Mutations in a nanobody designed against a Bacillus XRE family transcriptional regulator

The starting design is a 124-residue nanobody (VHH) that lies against a largely helical surface of a Bacillus XRE family transcriptional regulator. Every structure here is modelled, and computation alone decides whether a mutation strengthens, weakens or preserves binding.

Target: MAVKMTTEELDVKKAHNEATRERYLAYKEKHGVSNAAFAVRAGFSRGTIQNWLARKFDFSHQSLEHIQHYLGCIHDKLEDINS

Starting design: QVQLVESGGGLVQAGDSLTLSCAASGRSGSDFIVGWFRQHPGKEREFVASISDEYSTTYYADSVKGRFTISRDDVKNMVYLQMNSLKPEDTAVYYCAALVNERDGSRERQRLYWGQGTQVTVSS

Predicted starting complex, target first:
């Protein structure tokens, strides 16, 4: 079976990445975290985060879940990260 | 193979609520996302909402934020879309979809699997 991304697969990947970018930027503003600081904690290079924010690529679902975990949006959004 | 069966569609009036259900079967792991697309007459399917398996991360299209809520029941292998404050422009065929990480040897790719669709019609 040839594996091709359909328009809908690309659309959902784009939608997930845009939502995650919005959540990340809100997190940065609230906590005063630089791209470099976040990248170190989350295991990315700063260049990767910068290119992602510039929409030069979209992360896979697994990478987005990793990012969402560090943003704390599932459990105790915003309270546990600053302590 | 993943198989998805939607239910709960119907005819309602503007302002009403409706809950769509998606029964997922054939799962072979924990790493996939279940969600909803909809297709308006003569248009391409558009993303509506999704919920991830591991952390229950939810995602919504801007057009439904605040009105629709996605949730899941892992015991029943069900995903639900609660649609509140329905508008005529929500009229569409709603498809349950699963975004699955496929491993083909050492390659991994994400792919959508689709249900058959359920019609939602919102009259004014």
């Amino acid at each position: 079976m040839a594996v091709k991304m359909t328009t809908e697969e690309l659309d959902v990947k784009k939608a997930h990445n845009e939502a995650t970018r919005e959540r990340y930027l809100a997190y940065k503003e609230k906590h005063g975290v630089s791209n470099a600081a976040f990248a170190v904690r989350a295991g990315f290079s700063r260049g990767t985060i910068q290119n992602w924010l510039a929409r030069k690529f979209d992360f896979s679902h697994q990478s987005l879940e990793h990012i969402q975990h560090y943003l704390g949006c599932i459990h105790d959004k915003l309270e546990d990260i600053n302590s | 193979q993943v198989q998805l069966v939607e239910s709960g569609g119907g005819l309602v009036q503007a302002g009403d609520s409706l809950t769509l259900s998606c029964a997922a079967s054939g799962r072979s792991g924990s790493d996939f996302i279940v969600g909803w697309f909809r297709q308006h007459p003569g248009k391409e399917r558009e993303f509506v909402a999704s919920i991830s398996d591991e952390y229950s991360t939810t995602y919504y299209a801007d057009s439904v934020k605040g009105r629709f809520t996605i949730s899941r029941d892992d015991v029943k292998n069900m995903v639900y879309l609660q649609m509140n404050s329905l508008k005529p422009e929500d009229t569409a065929v709603y498809y349950c979809a699963a975004l699955v990480n496929e491993r083909d040897g050492s390659r991994e790719r994400q792919r959508l699997y689709w249900g058959q669709g359920t019609q939602v019609t919102v009259s004014s």

Numbering is sequential along each chain, not by an antibody scheme. The binder's framework residues F37, R45, F47 and W114 cover target E8, V12 and A15. CDR2 reaches from target H16 to H69, while CDR1 and CDR3 both meet target H61. Each round mutates the binder's parent sequence, meaning the best design so far, and is compared with it.

Round 1 tests T57S in CDR2, where T57 hydrogen-bonds to target E65 and packs against Q68. After this mutation, the binder is predicted to bind far more loosely, and no reliable pose emerges. Serine keeps the hydroxyl but lacks the methyl group, which may supply packing and help orient the hydrogen bond.

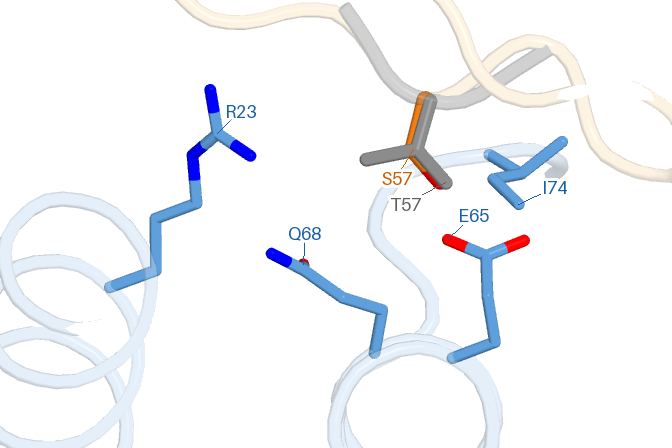
T57S laid onto the parent pose near target R23, E65 and Q68, with the old side chain gray, the new one orange and target residues blue. In every panel, a dashed line is a polar contact in that particular model; the text follows the consensus of the predictions, so the two can differ.

Round 2 combines D31I and F32I in CDR1. D31 grazes target Q62, and F32 makes no lasting contact. With both applied, predicted binding is enhanced, and this variant becomes the parent sequence. I31 has no stable contact, while I32 brushes target H61 and E65. The pose shifts: binder I33 gains packing on target V12, F37 on D11 and Y55 on Q68, while hydrogen bonds from S50 to target H16 and from S52 and T57 to target E65 disappear. The benefit may come from this reseating, but neither mutation can be credited alone.

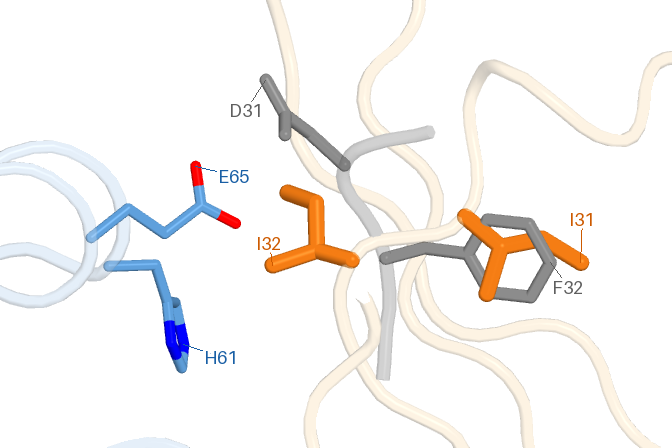
D31I and F32I near target H61 and E65, with the old binder laid onto the new pose.

Round 3 introduces I33P at a CDR1 residue that rests on target V12 and H16. The predicted affinity is sharply lowered, and the binder cannot be placed with confidence. Proline probably covers less of this patch, and it also constrains the backbone.

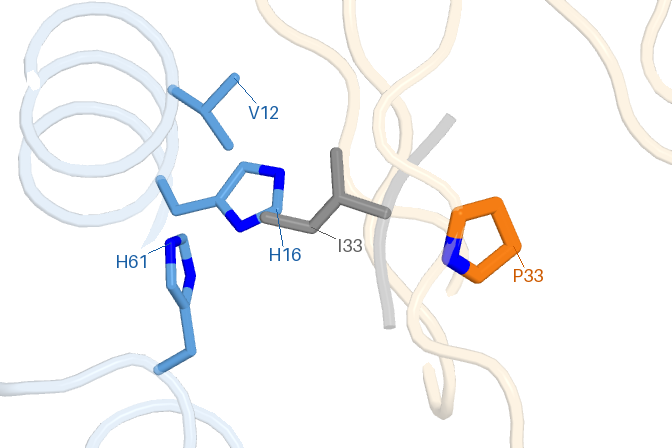
I33P beside target V12, H16 and H61.

Round 4 makes S106G in CDR3, where the serine has no persistent target contact. In the modelled complex, this is a roughly affinity-neutral change, and it is not kept. Glycine makes no lasting contact either, although binder T57 picks up packing on target Q68. The position seems to contribute little to the interface.

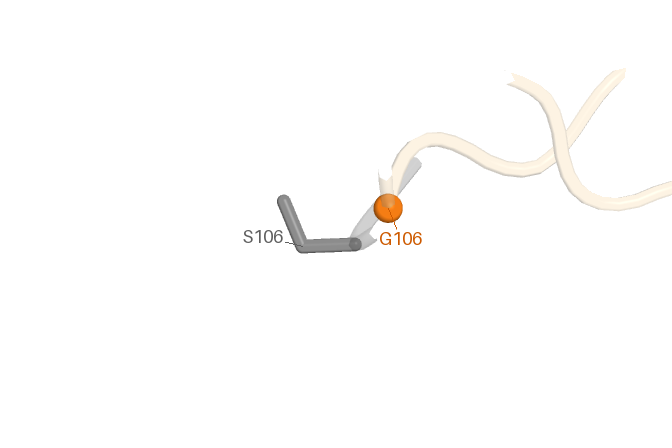
S106G, with no target residue near enough to show.

Round 5 pairs Y59P with R111N. Y59 in CDR2 lies across target A15, E18 and A19, whereas R111 in CDR3 only skims E9. The computed change in binding is a large decrease, with no dependable pose. Losing the broad aromatic ring is a plausible cause, though the two mutations are not separated.

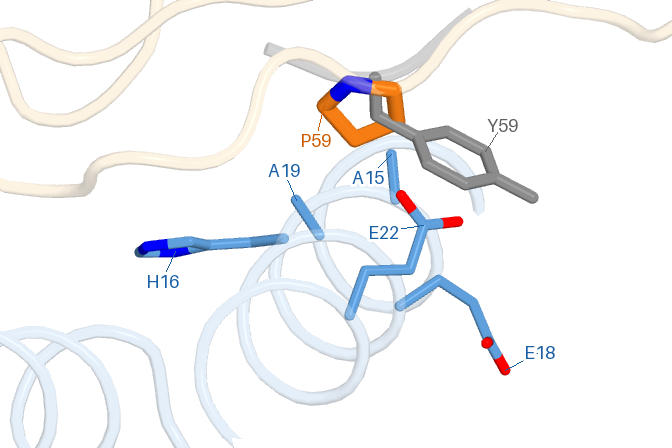
Y59P laid onto the parent pose near target A15, E18, A19 and E22.

Round 6 tests L112I in CDR3. L112 packs against target E8, E9 and V12, and its backbone hydrogen-bonds to E9. The mutation comes out as a heavy loser for predicted binding and gives no convincing pose. Isoleucine matches leucine in size but branches nearer the backbone, which suggests that shape matters here beyond hydrophobicity.

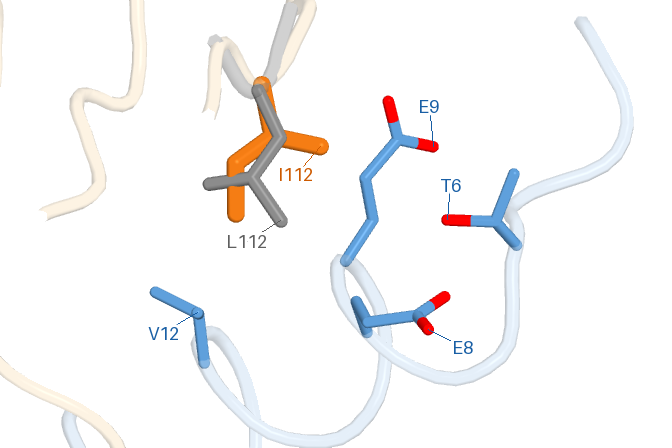
L112I beside target T6, E8, E9 and V12.

Round 7 makes I32K, replacing a side chain in light contact with target H61 and E65. After the mutation, the binder is predicted to bind more loosely. K32 does pack on target H61, so the contacts do not explain the decline. No salt bridge to target E65 appears, and the lysine may pay a desolvation cost without compensation.

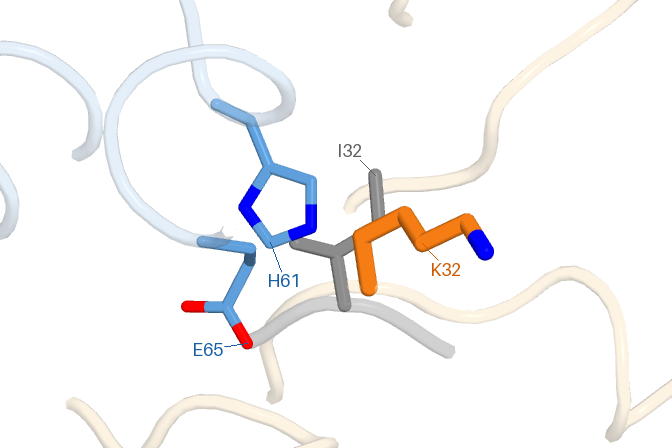
I32K beside target H61 and E65.

Round 8 tries I33V at the residue covering target V12 and H16. With it applied, modelled binding is much reduced, and the pose becomes uncertain. Valine keeps the branching and lacks just one carbon, so the full reach of isoleucine appears to be needed.

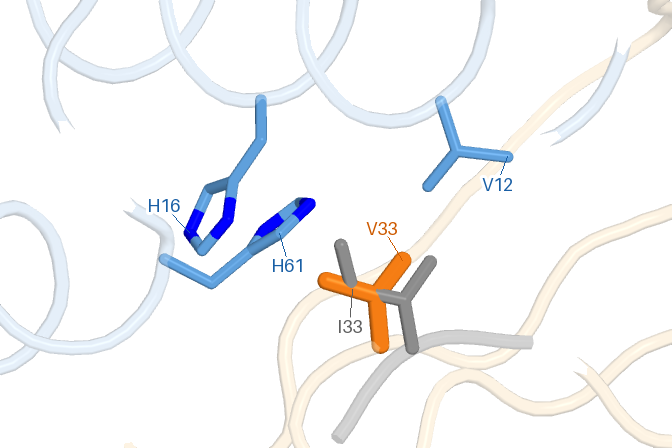
I33V beside target V12, H16 and H61.

Round 9 joins I33M to L99T. I33 sits on target V12 and H16, and L99 in CDR3 leans on H61. Relative to the parent sequence, the expected affinity is greatly lowered, and no trustworthy pose is found. Flexible methionine may fit less well than isoleucine, and threonine offers less nonpolar surface than leucine. Either could be responsible.

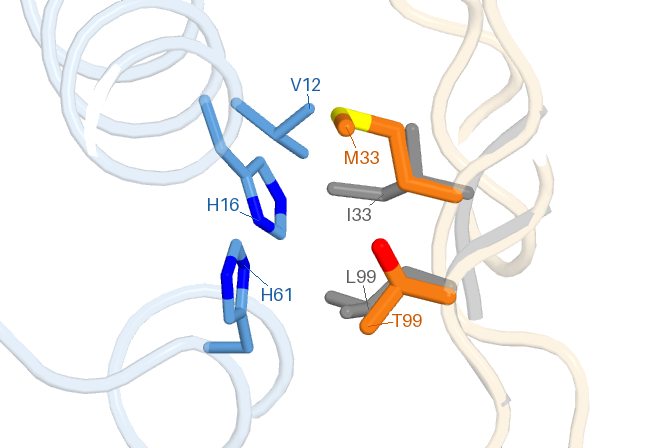
I33M and L99T laid onto the parent pose near target V12, H16 and H61.

Round 10 introduces Y59K alone, replacing the ring that spans target A15, E18 and A19. This is predicted to be a strongly affinity-reducing change, with no settled binding mode. Although lysine could in principle pair with target E18 or E22, a flat ring seems better suited to the helix face left open by two small alanines.

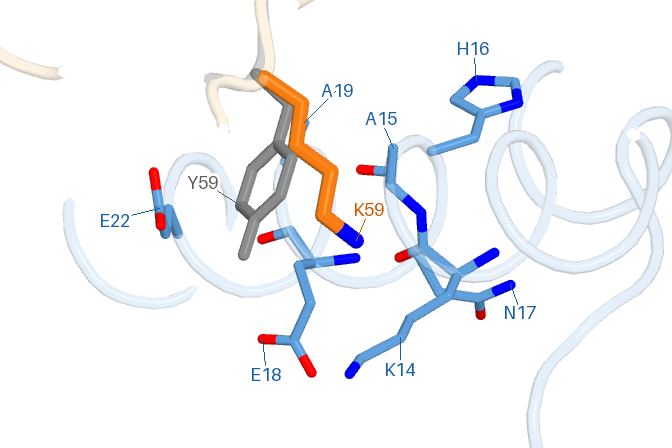
Y59K laid onto the parent pose near target A15, E18, A19 and E22.

Round 11 makes L112P at the residue that contacts target E8, E9 and V12 and hydrogen-bonds to E9 through its backbone. Computed binding shows a steep decrease, and the placement is unreliable. Proline has neither leucine's reach nor a backbone NH, so both packing and hydrogen bonding may suffer.

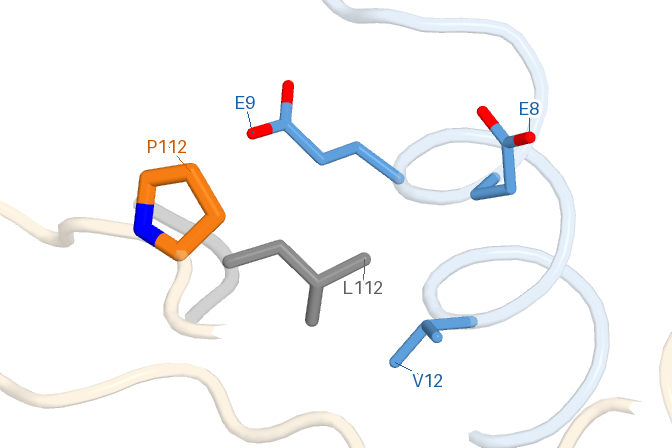
L112P laid onto the parent pose near target E8, E9 and V12.

Round 12 combines T57W and Q110M. In the current pose, T57 packs on target A19 and hydrogen-bonds to Q68, while Q110 in CDR3 lightly touches E9 and H61. The pair loses badly in predicted binding and yields no credible pose. Tryptophan removes the hydroxyl and may crowd a site suited to threonine, but the share due to Q110M is unknown.

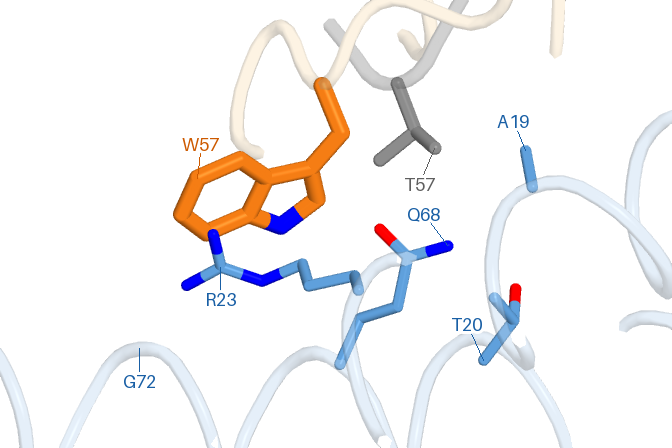
T57W near target A19, T20, R23 and Q68.

Round 13 pairs Y55Q with L112A. Y55 in CDR2 rests against target Q68 and H69, and L112 against E8, E9 and V12. After these mutations, the binder is expected to bind much more weakly, without a well-defined pose. Both remove nonpolar surface, at opposite ends of the interface, and either loss might suffice.

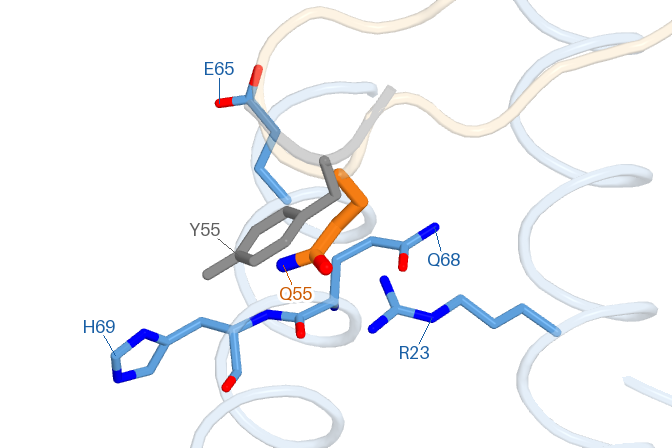
Y55Q laid onto the parent pose near target E65, Q68 and H69.

Round 14 tests Q110N, shortening a side chain that grazes target E9 and H61. With it applied, predicted binding is roughly maintained, and the parent sequence stays. N110 still brushes target H61, while the backbone hydrogen bond from binder L112 to target E9 is lost. That bond therefore looks less important than the leucine's packing.

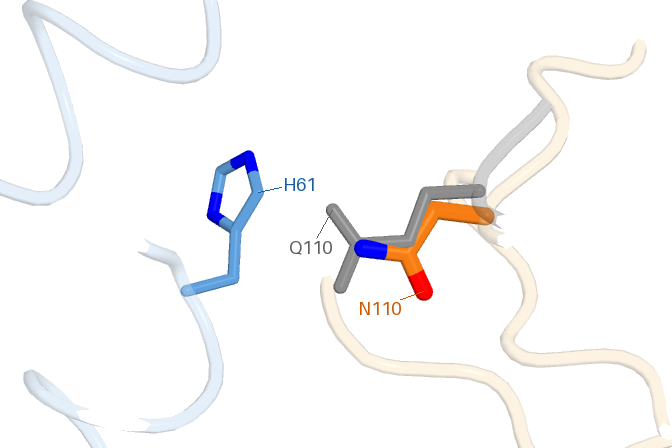
Q110N beside target H61.

Round 15 introduces Y55R at the tyrosine lying on target Q68 and H69. The modelled affinity is lowered by a wide margin, and no firm pose results. Arginine is also large, but it probably cannot reproduce the fit of an aromatic ring against this glutamine and histidine, even with acidic target E65 nearby.

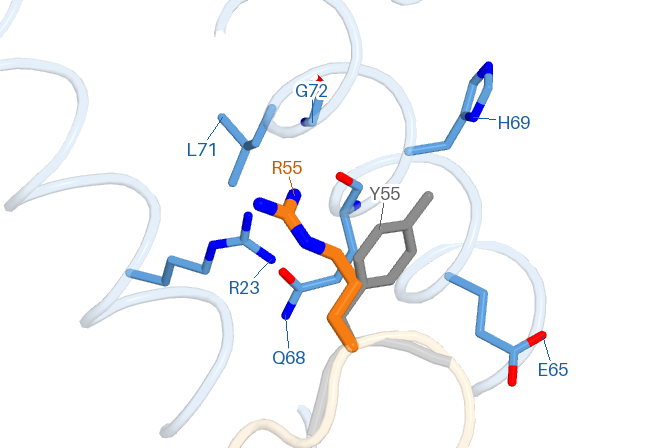
Y55R laid onto the parent pose near target E65, Q68 and H69.

Round 16 combines T57L and Y59K. T57 contacts target A19 and Q68, and Y59 covers A15, E18 and A19. The variant is computed to be strongly affinity-reducing, and its pose is unresolved. Y59K alone already fares this way, so the round shows only that leucine at binder position 57 does not rescue it.

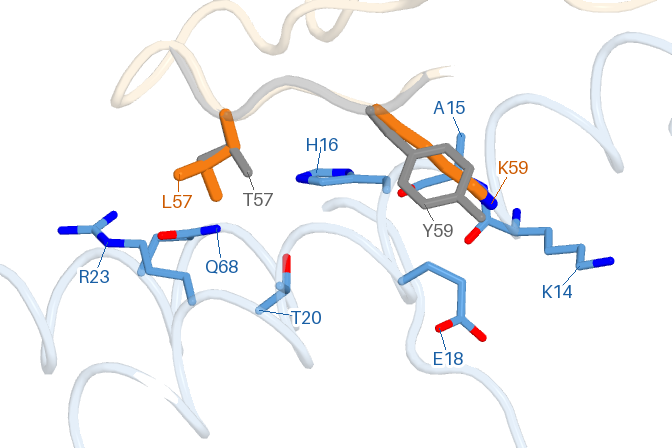
T57L and Y59K laid onto the parent pose near target A15, E18, R23 and Q68.

Round 17 makes S50I in CDR2, where the serine now only just reaches target A15. The predicted change in binding is an increase, and S50I joins D31I and F32I in the parent sequence. I50 packs on target V12, A15 and H16, and binder Y59 extends its contact to target E22. Having lost its hydrogen bond in round 2, the serine apparently left a gap that a larger nonpolar side chain can fill.

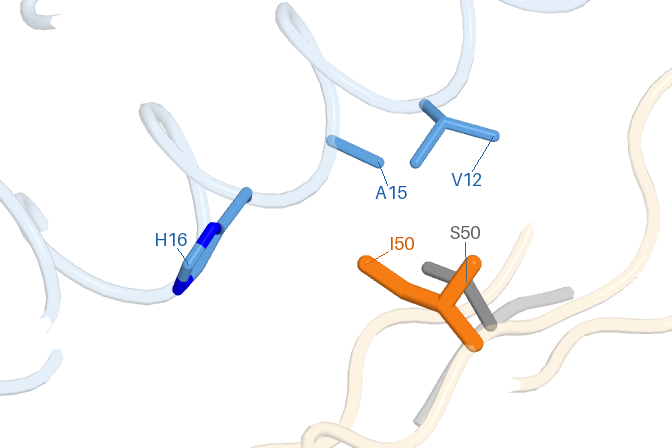
S50I beside target V12, A15 and H16.

Round 18 tests S52V, at a CDR2 serine that skims target H16 and E65. The mutation is a loser for expected binding. V52 packs on target H16, and binder I32 trades its contact with target H61 for one with E65. Binder I50 loses target V12, and R109 loses a salt bridge to target E9. The added bulk seems to disturb more than it contributes.

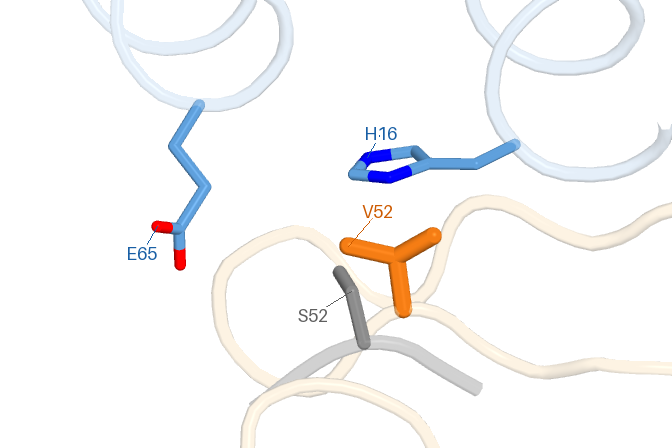
S52V beside target H16 and E65.

Round 19 combines I50S and S52V. I50 covers target V12, A15 and H16, while S52 lightly touches H16 and E65. After both mutations, the binder is predicted to bind far more loosely and has no reliable pose. The decline exceeds that of S52V alone, which supports the value of I50 and suggests that valine at 52 cannot stand in for it.

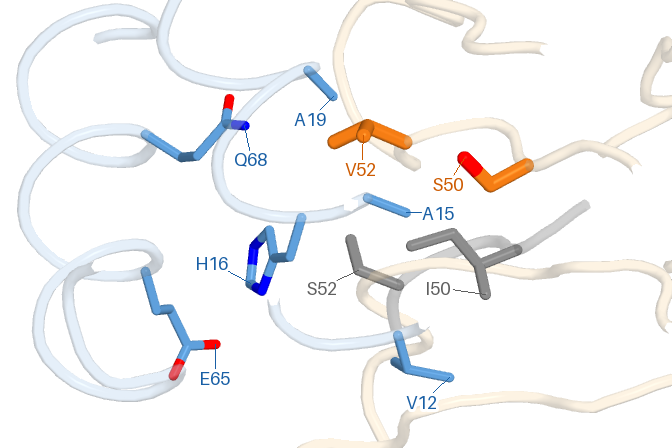
I50S and S52V near target V12, A15, H16 and E65.

The best design overall comes from round 17 and carries D31I, F32I and S50I. It is predicted to bind far better than the starting design, with a confidently modelled interface.

Final design: QVQLVESGGGLVQAGDSLTLSCAASGRSGSIIIVGWFRQHPGKEREFVAIISDEYSTTYYADSVKGRFTISRDDVKNMVYLQMNSLKPEDTAVYYCAALVNERDGSRERQRLYWGQGTQVTVSS

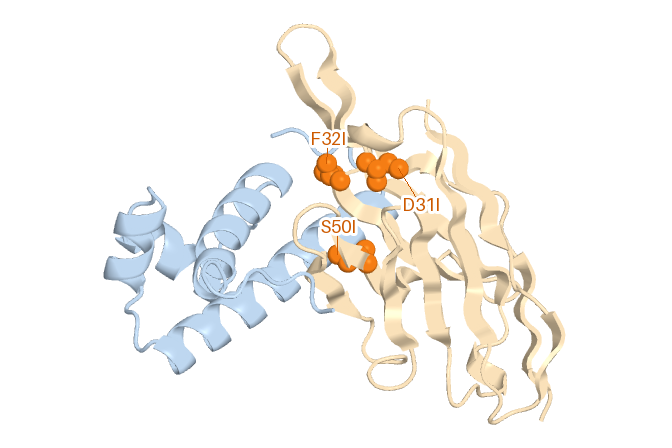
The final complex, with the target pale blue, the binder pale orange and side chains that differ from the start as orange spheres.

Against this target, the predictions favor closely fitted nonpolar side chains along the helix bearing V12, A15 and H16. The binder does best with isoleucine at 33 and 50, leucine at 112 and tyrosine at 59, which covers target A15, E18, A19 and E22. Toward target Q68 and H69, the preferred binder residues are tyrosine at 55 and threonine at 57, the latter offering both packing and a hydrogen bond. Binder I32, L99 and Q110 meet target H61, and I31 and I32 are supported as a pair. Binder F37, F47 and W114 add aromatic packing, and R45 and R109 form salt bridges with target E8 and E9, although these five go untested.

The predictions argue against even conservative swaps such as I33V, T57S and L112I, against proline at packing positions, and against enlarging binder S52 to valine. They also disfavor positive charges at binder 32, 55 and 59, despite the target's nearby glutamates. Glycine at binder 106 and asparagine at 110 are tolerated without benefit. The clearest single gain in predicted binding comes from replacing a small polar residue that has lost its hydrogen bond with one that fills the space over target V12, A15 and H16.